Scientist: A target leucine sits where a loop runs into a helix, its backbone hydrogen-bonded to the binder's. That is my landmark on this response regulator receiver domain-containing protein from Stappiaceae. The binder is a nanobody, numbered sequentially rather than by an antibody scheme.

Target: MQVYIIEDDMAVSDALSVLLEELGHQTVCFDDGEAFLDAARPGAGDMVIVDLGLPGIGGEEVVRQLESEQNPARFIVISGRSRTMIDRSLPVSRDDIVVLRKPLSLPSLVAHLN

Starting nanobody: QVQLQESGGGLVQAGGSLRLSCAASGSITSSSAMGWYRQAPGKEREFVAAILNADLLLYADSVKGRFTISRDNAKNTVYLQMNSLKPEDTAVYYCAVLQRSGGGYSYWGQGTQVTVSS

Colleague: That leucine is L106. Beside it lie the target's P103, L104 and S105, and a helix presenting A11, V12, D14, A15, V18, L19 and E22. Every structure and binding effect we discuss is computed, not observed.

Scientist: The first round is D55F, in the nanobody's CDR2. I'm worried it might wreck binding. Should I be?

Colleague: No, it is predicted to enhance it. Like the aspartate, F55 touches target S105 and keeps the backbone hydrogen bond to L106, but it also reaches P103. Aromatic rings stack well against proline, which may explain the gain. Elsewhere, binder R100 picks up target C29 and binder L56 loses L104. This becomes the parent sequence, on which the next replacements are made.

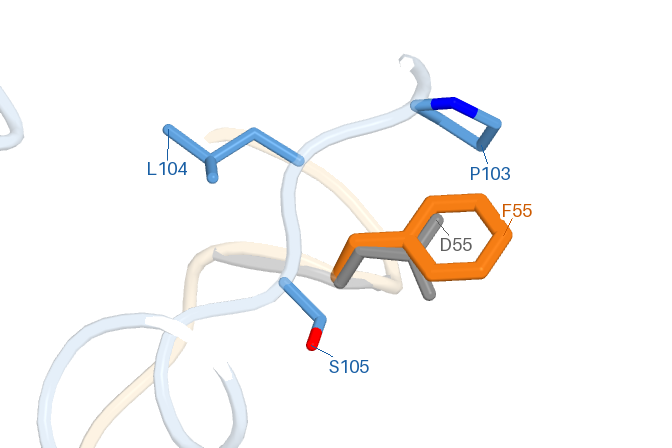
D55F beside target P103, L104 and S105, with the old side chain gray, the new one orange and target residues blue. Here and below, any dashes link polar atoms that lie close in one sampled model; the discussion ignores those that don't recur across predictions.

Scientist: Can you tell me whether S32I, F55Y, L57I and R100K together damage the interface?

Colleague: Yes, predicted binding suffers, so the parent stays. In CDR3, R100 forms a salt bridge with target D14 and touches C29. Lysine gives up both, bonding instead to S17 and E21. Binder Y55 keeps the phenylalanine's contacts, while positions 32 and 57 remain peripheral. The lysine's shift may be the cost, but it isn't isolated.

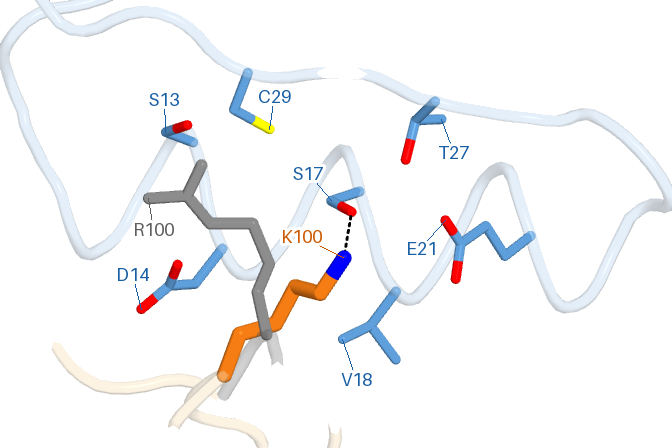
R100K with target D14, S17, E21 and C29.

Scientist: Does combining A33M, A50V, L58M and Q99M weaken the interaction?

Colleague: Yes, the prediction is far worse, with no reliable placement for the nanobody. In the parent, binder A33 meets target A15, and binder L58 nestles among L19, L23 and L106; positions 50 and 99 hardly engage. Methionine could crowd the first site or fit the second poorly, but I can't separate the replacements.

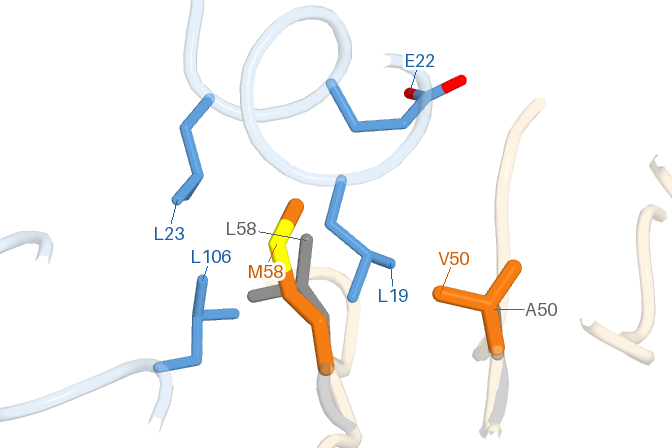
L58M and A50V laid onto the parent's pose, near target L19, E22, L23 and L106.

Scientist: With A50S and L52F, would the binder hold on more firmly?

Colleague: No, much less firmly, by prediction. In CDR2, F52 meets the same target A11, V12 and A15 as the leucine, and S50 only grazes L19, as the alanine does. Binder A33 loses A15, though, and R100 loses C29. Perhaps the ring props the nanobody away from the helix, or the serine's hydroxyl suits its greasy neighbor poorly.

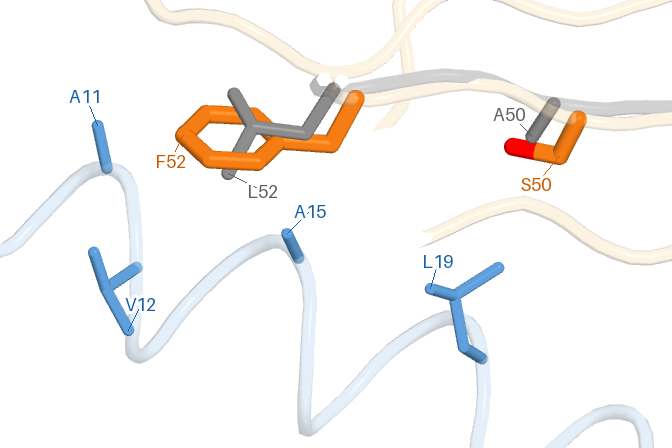
L52F and A50S against target A11, V12, A15 and L19.

Scientist: Relative to the parent sequence, is L56F a tighter or a looser binder?

Colleague: Far looser, in the model. This CDR2 leucine touches target L106, and phenylalanine adds A15, L16 and L104. But binder L52 loses A15, F55 loses S105, and framework F47 shifts from E22 to L19. I infer that the ring wedges in at its neighbors' expense.

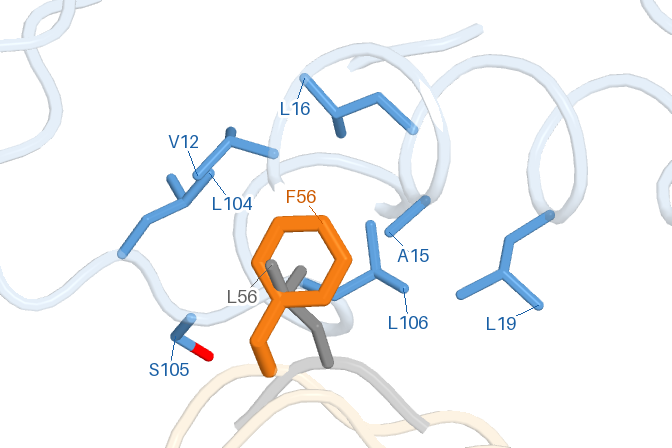
L56F among target A15, L16, L104 and L106.

Scientist: Should I worry that S31I, F55W, L57Y and L58K might spoil binding?

Colleague: Yes, binding is predicted to worsen sharply, and no dependable complex emerges. Binder positions 31 and 57 are marginal in the parent, while tryptophan enlarges the ring beside target P103. My main suspect is K58, which brings a charge to target leucines L19, L23 and L106, though any of these could contribute.

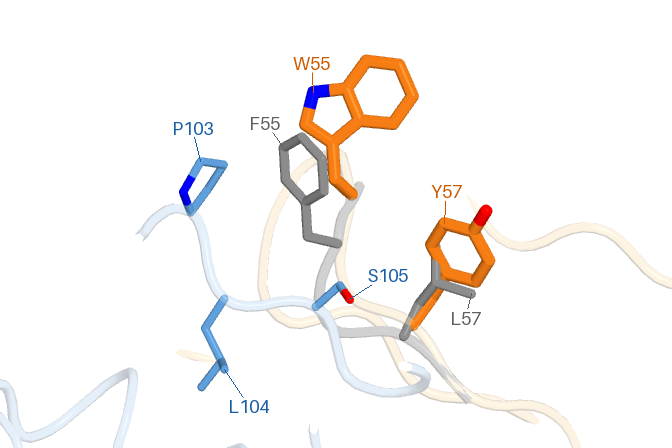
F55W and L57Y laid onto the parent's pose, near target P103, L104 and S105.

Scientist: Would L57G with R100P harm the interface?

Colleague: Yes, binding likely suffers badly; the model can't settle on an arrangement. Proline cannot reproduce the arginine's salt bridge to target D14, and it constrains the CDR3 backbone. Binder L57 only skims target L19 and L106, but glycine there could make CDR2 floppier.

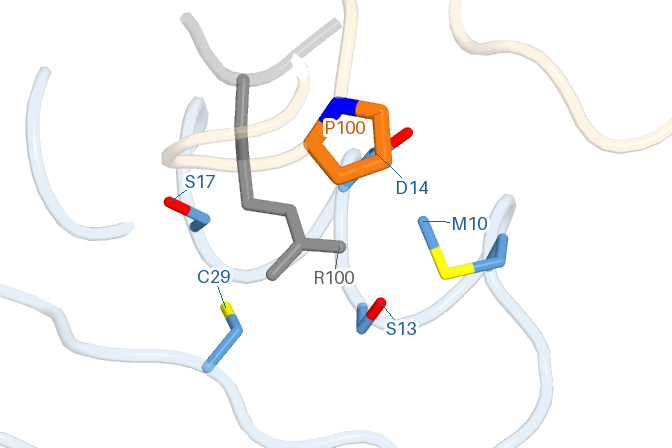
R100P laid onto the parent's pose, near target D14, S17 and C29.

Scientist: Do S32M, A33I, F55Y and R100Y weaken the interaction?

Colleague: Yes, the computed interaction weakens. Binder Y100 hydrogen-bonds to the backbone of target T27 but has no salt bridge to D14. In CDR1, I33 extends beyond target A15 to V18 and L19, while M32 finds no lasting partner. Binder Y55 lets go of S105, and L52 of V12. The new contacts apparently don't repay the losses.

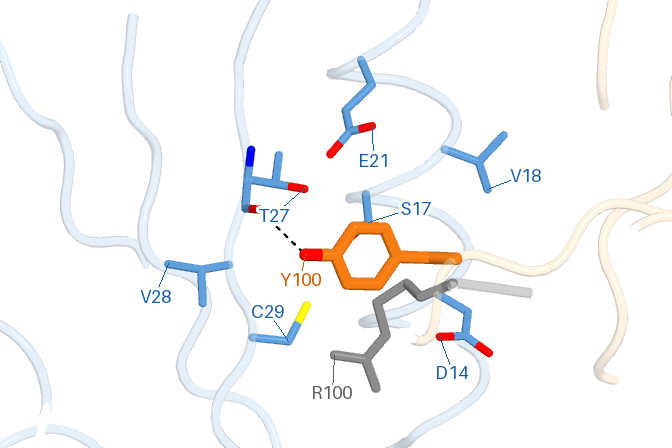
R100Y with target D14, S17, T27 and C29.

Scientist: Would A50D alone give a firmer hold?

Colleague: No, the predicted hold is far weaker, without a trustworthy pose. The binder's alanine sits just at the edge of target L19, with V18 and E22 nearby. A carboxylate there would probably shed water against hydrophobic side chains while facing another negative charge.

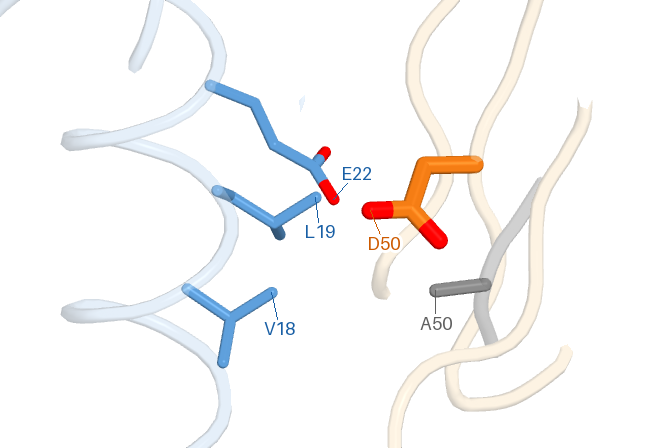
A50D near target V18, L19 and E22.

Scientist: Is the variant with S31R, L52Y, L98N and R100F tighter or looser than the parent?

Colleague: Much looser, as modelled, and its position is unresolved. It removes the binder leucines that cover target A11, V12, A15 and V18, along with the arginine paired with D14, and adds a charge near A11. With so much disturbed along one helix, no single replacement can be blamed.

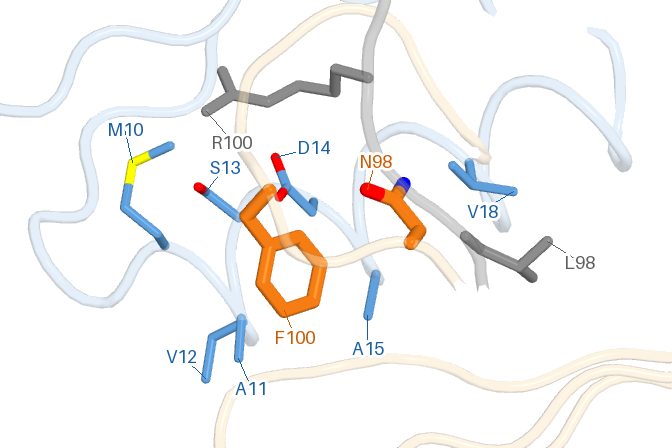
R100F and L98N laid onto the parent's pose, near target D14, A15 and V18.

Scientist: I'm uneasy that F55V with L56M might hurt binding. Should I be?

Colleague: Yes, binding is expected to worsen. Binder V55 keeps target S105 and the backbone bond to L106 but loses P103. M56 spreads beyond L106 to L16, L19 and L104. Losing the ring against the proline would fit the first round, although the methionine may share responsibility.

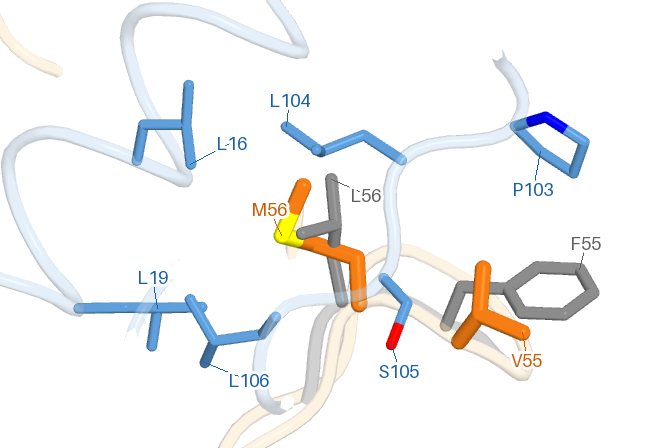
F55V and L56M with target L16, L19 and P103 through L106.

Scientist: Does S31D damage the interface?

Colleague: No, predicted binding holds about level, and the parent is kept. Serine and aspartate both merely brush target A11. This CDR1 position is at the rim, where a charge can presumably stay in water.

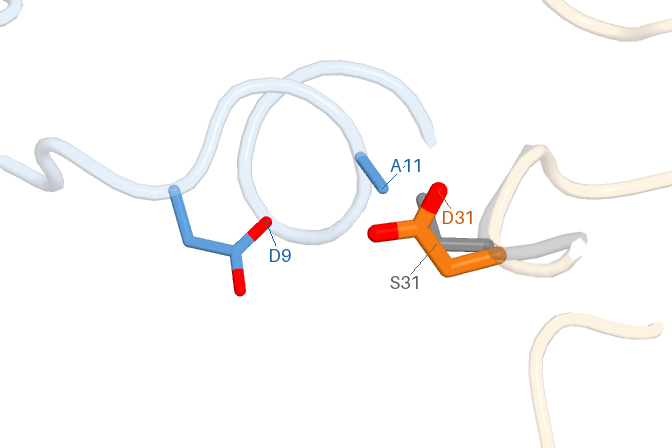
S31D near target D9 and A11.

Scientist: Does L56S weaken the interaction?

Colleague: Yes, severely in the prediction, which finds no convincing docking. The binder's leucine rests against target L106 in a hydrophobic hollow, and a small polar serine would probably leave that unfilled. Together with L56F, this suggests the position needs nonpolar bulk within limits.

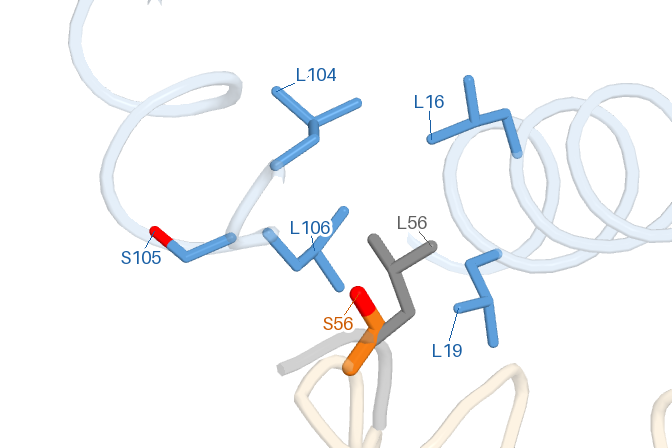
L56S laid onto the parent's pose, near target L16, L19, L104 and L106.

Scientist: With F55T, L56I, L58W and L98R, would the nanobody grip more firmly?

Colleague: No, far less firmly by computation, and the binding mode is uncertain. Threonine removes the ring beside target P103, tryptophan may overfill the space by L19, L23 and L106, and arginine brings a charge to V18. Isoleucine keeps position 56 aliphatic, but its own effect can't be read here.

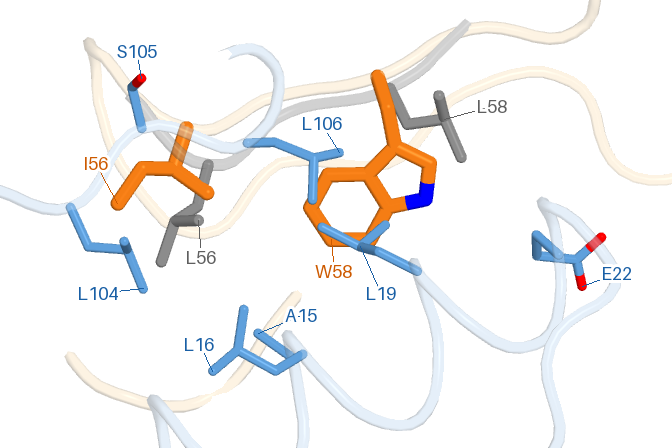
L58W and L56I laid onto the parent's pose, near target L16, L19, E22 and L106.

Scientist: Is S31N with A50L tighter or looser than the parent sequence?

Colleague: Tighter, the model says, and both replacements carry forward. Where alanine scarcely reaches target L19, binder L50 lies against V18 and L19. N31 makes only glancing contact with D9 and A11. Binder A33 loses A15, Y37 its hydrogen bond to E22, and R100 its contact with S17. Covering the hydrophobic patch plausibly outweighs those losses, though the leucine isn't tested alone.

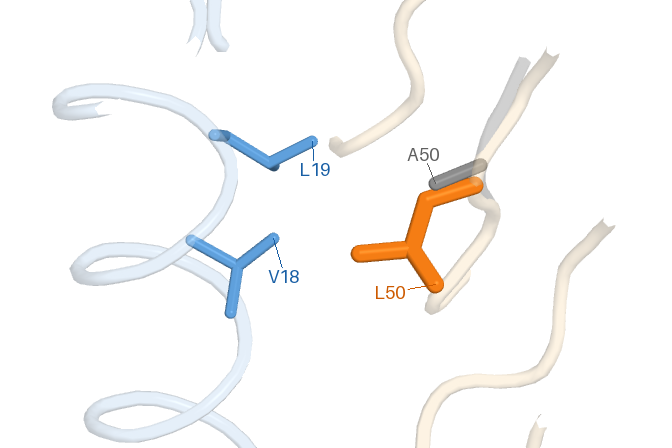
A50L against target V18 and L19.

Scientist: I'm worried S32N, F55Y, L56I and L98V might undo binding. Should I be?

Colleague: No, they are predicted to strengthen it, giving a new parent sequence. Binder Y55 and V98 keep their predecessors' partners, and N32 stays peripheral. I56 touches only target L104, whereas the leucine in this parent also meets S105 and L106. Binder F47 gains L19, R100 adds a hydrogen bond to D14 involving the backbone, and L52 loses A11. The interface may seat better overall, but the contacts don't single out a cause.

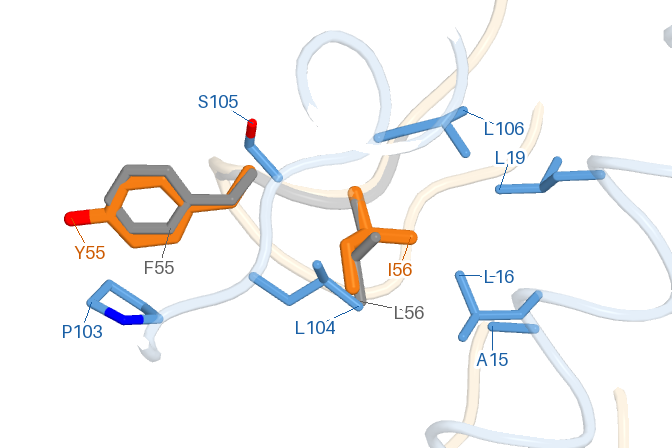
F55Y and L56I with target L19 and P103 through L106.

Scientist: Would I56F damage this interface?

Colleague: Yes, modelled binding suffers greatly. Beyond the isoleucine's target L104, the ring reaches A15, L16, L19, S105 and L106, while binder F47 loses L19. Phenylalanine again touches more and fares worse, suggesting it is too bulky for this hollow.

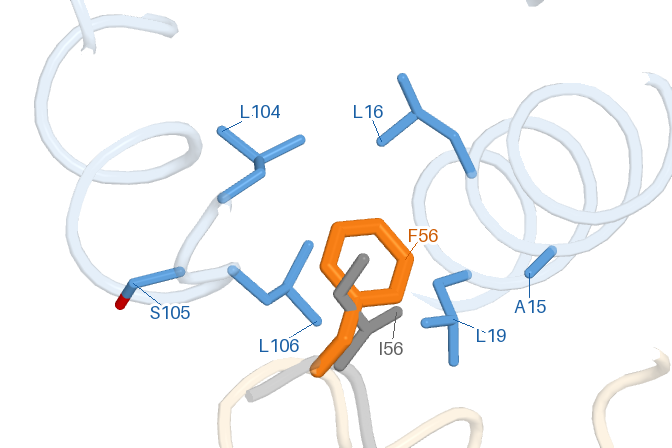
I56F among target A15, L16, L19, L104, S105 and L106.

Scientist: Do L52Y and V98H weaken the interaction?

Colleague: Yes, the predicted interaction is far weaker, with no credible pose. Binder L52 fits against target V12 and A15, and V98 against D14 and V18. Larger, more polar rings may not fit so close to the helix. Every aromatic tried at 52 accompanies a steep decline, though always alongside other replacements.

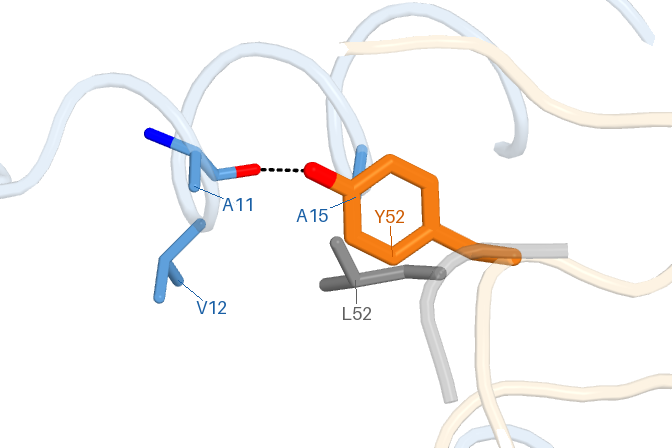
L52Y near target A11, V12 and A15.

Scientist: Which design comes out best overall?

Colleague: The one carrying S31N, S32N, A50L, D55Y, L56I and L98V. It is predicted to bind far better than the start, with a confidently modelled interface.

Final nanobody: QVQLQESGGGLVQAGGSLRLSCAASGSITSNNAMGWYRQAPGKEREFVALILNAYILLYADSVKGRFTISRDNAKNTVYLQMNSLKPEDTAVYYCAVVQRSGGGYSYWGQGTQVTVSS

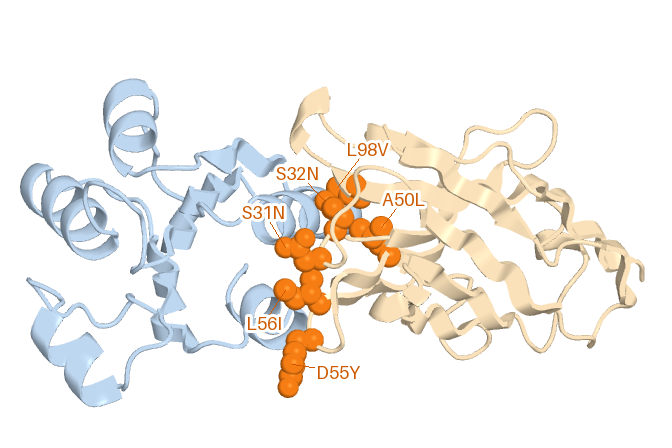
The final complex, with the target pale blue, the binder pale orange and side chains that differ from the start as orange spheres.

Scientist: So what does this target want from a binder?

Colleague: The predictions favor aliphatic side chains over its hydrophobic face: binder L50 against target V18 and L19, L52 against V12 and A15, L58 among L19, L23 and L106, and valine or leucine at 98 over V18. Framework F47 adds cover at L19 and E22. Position 56 suits leucine or isoleucine near target L104. At the edges, they favor phenylalanine or tyrosine at binder 55, against target P103 with the backbone bond to L106 intact, and arginine at 100 to pair with D14. Rim position 31 looks tolerant.

The clearest things to avoid are aspartate at binder 50 and either phenylalanine or serine at 56. With less certainty, since those replacements come in groups, the predictions also disfavor aromatics at 52, charge or extra bulk at 58, polar residues at 98, and giving up R100.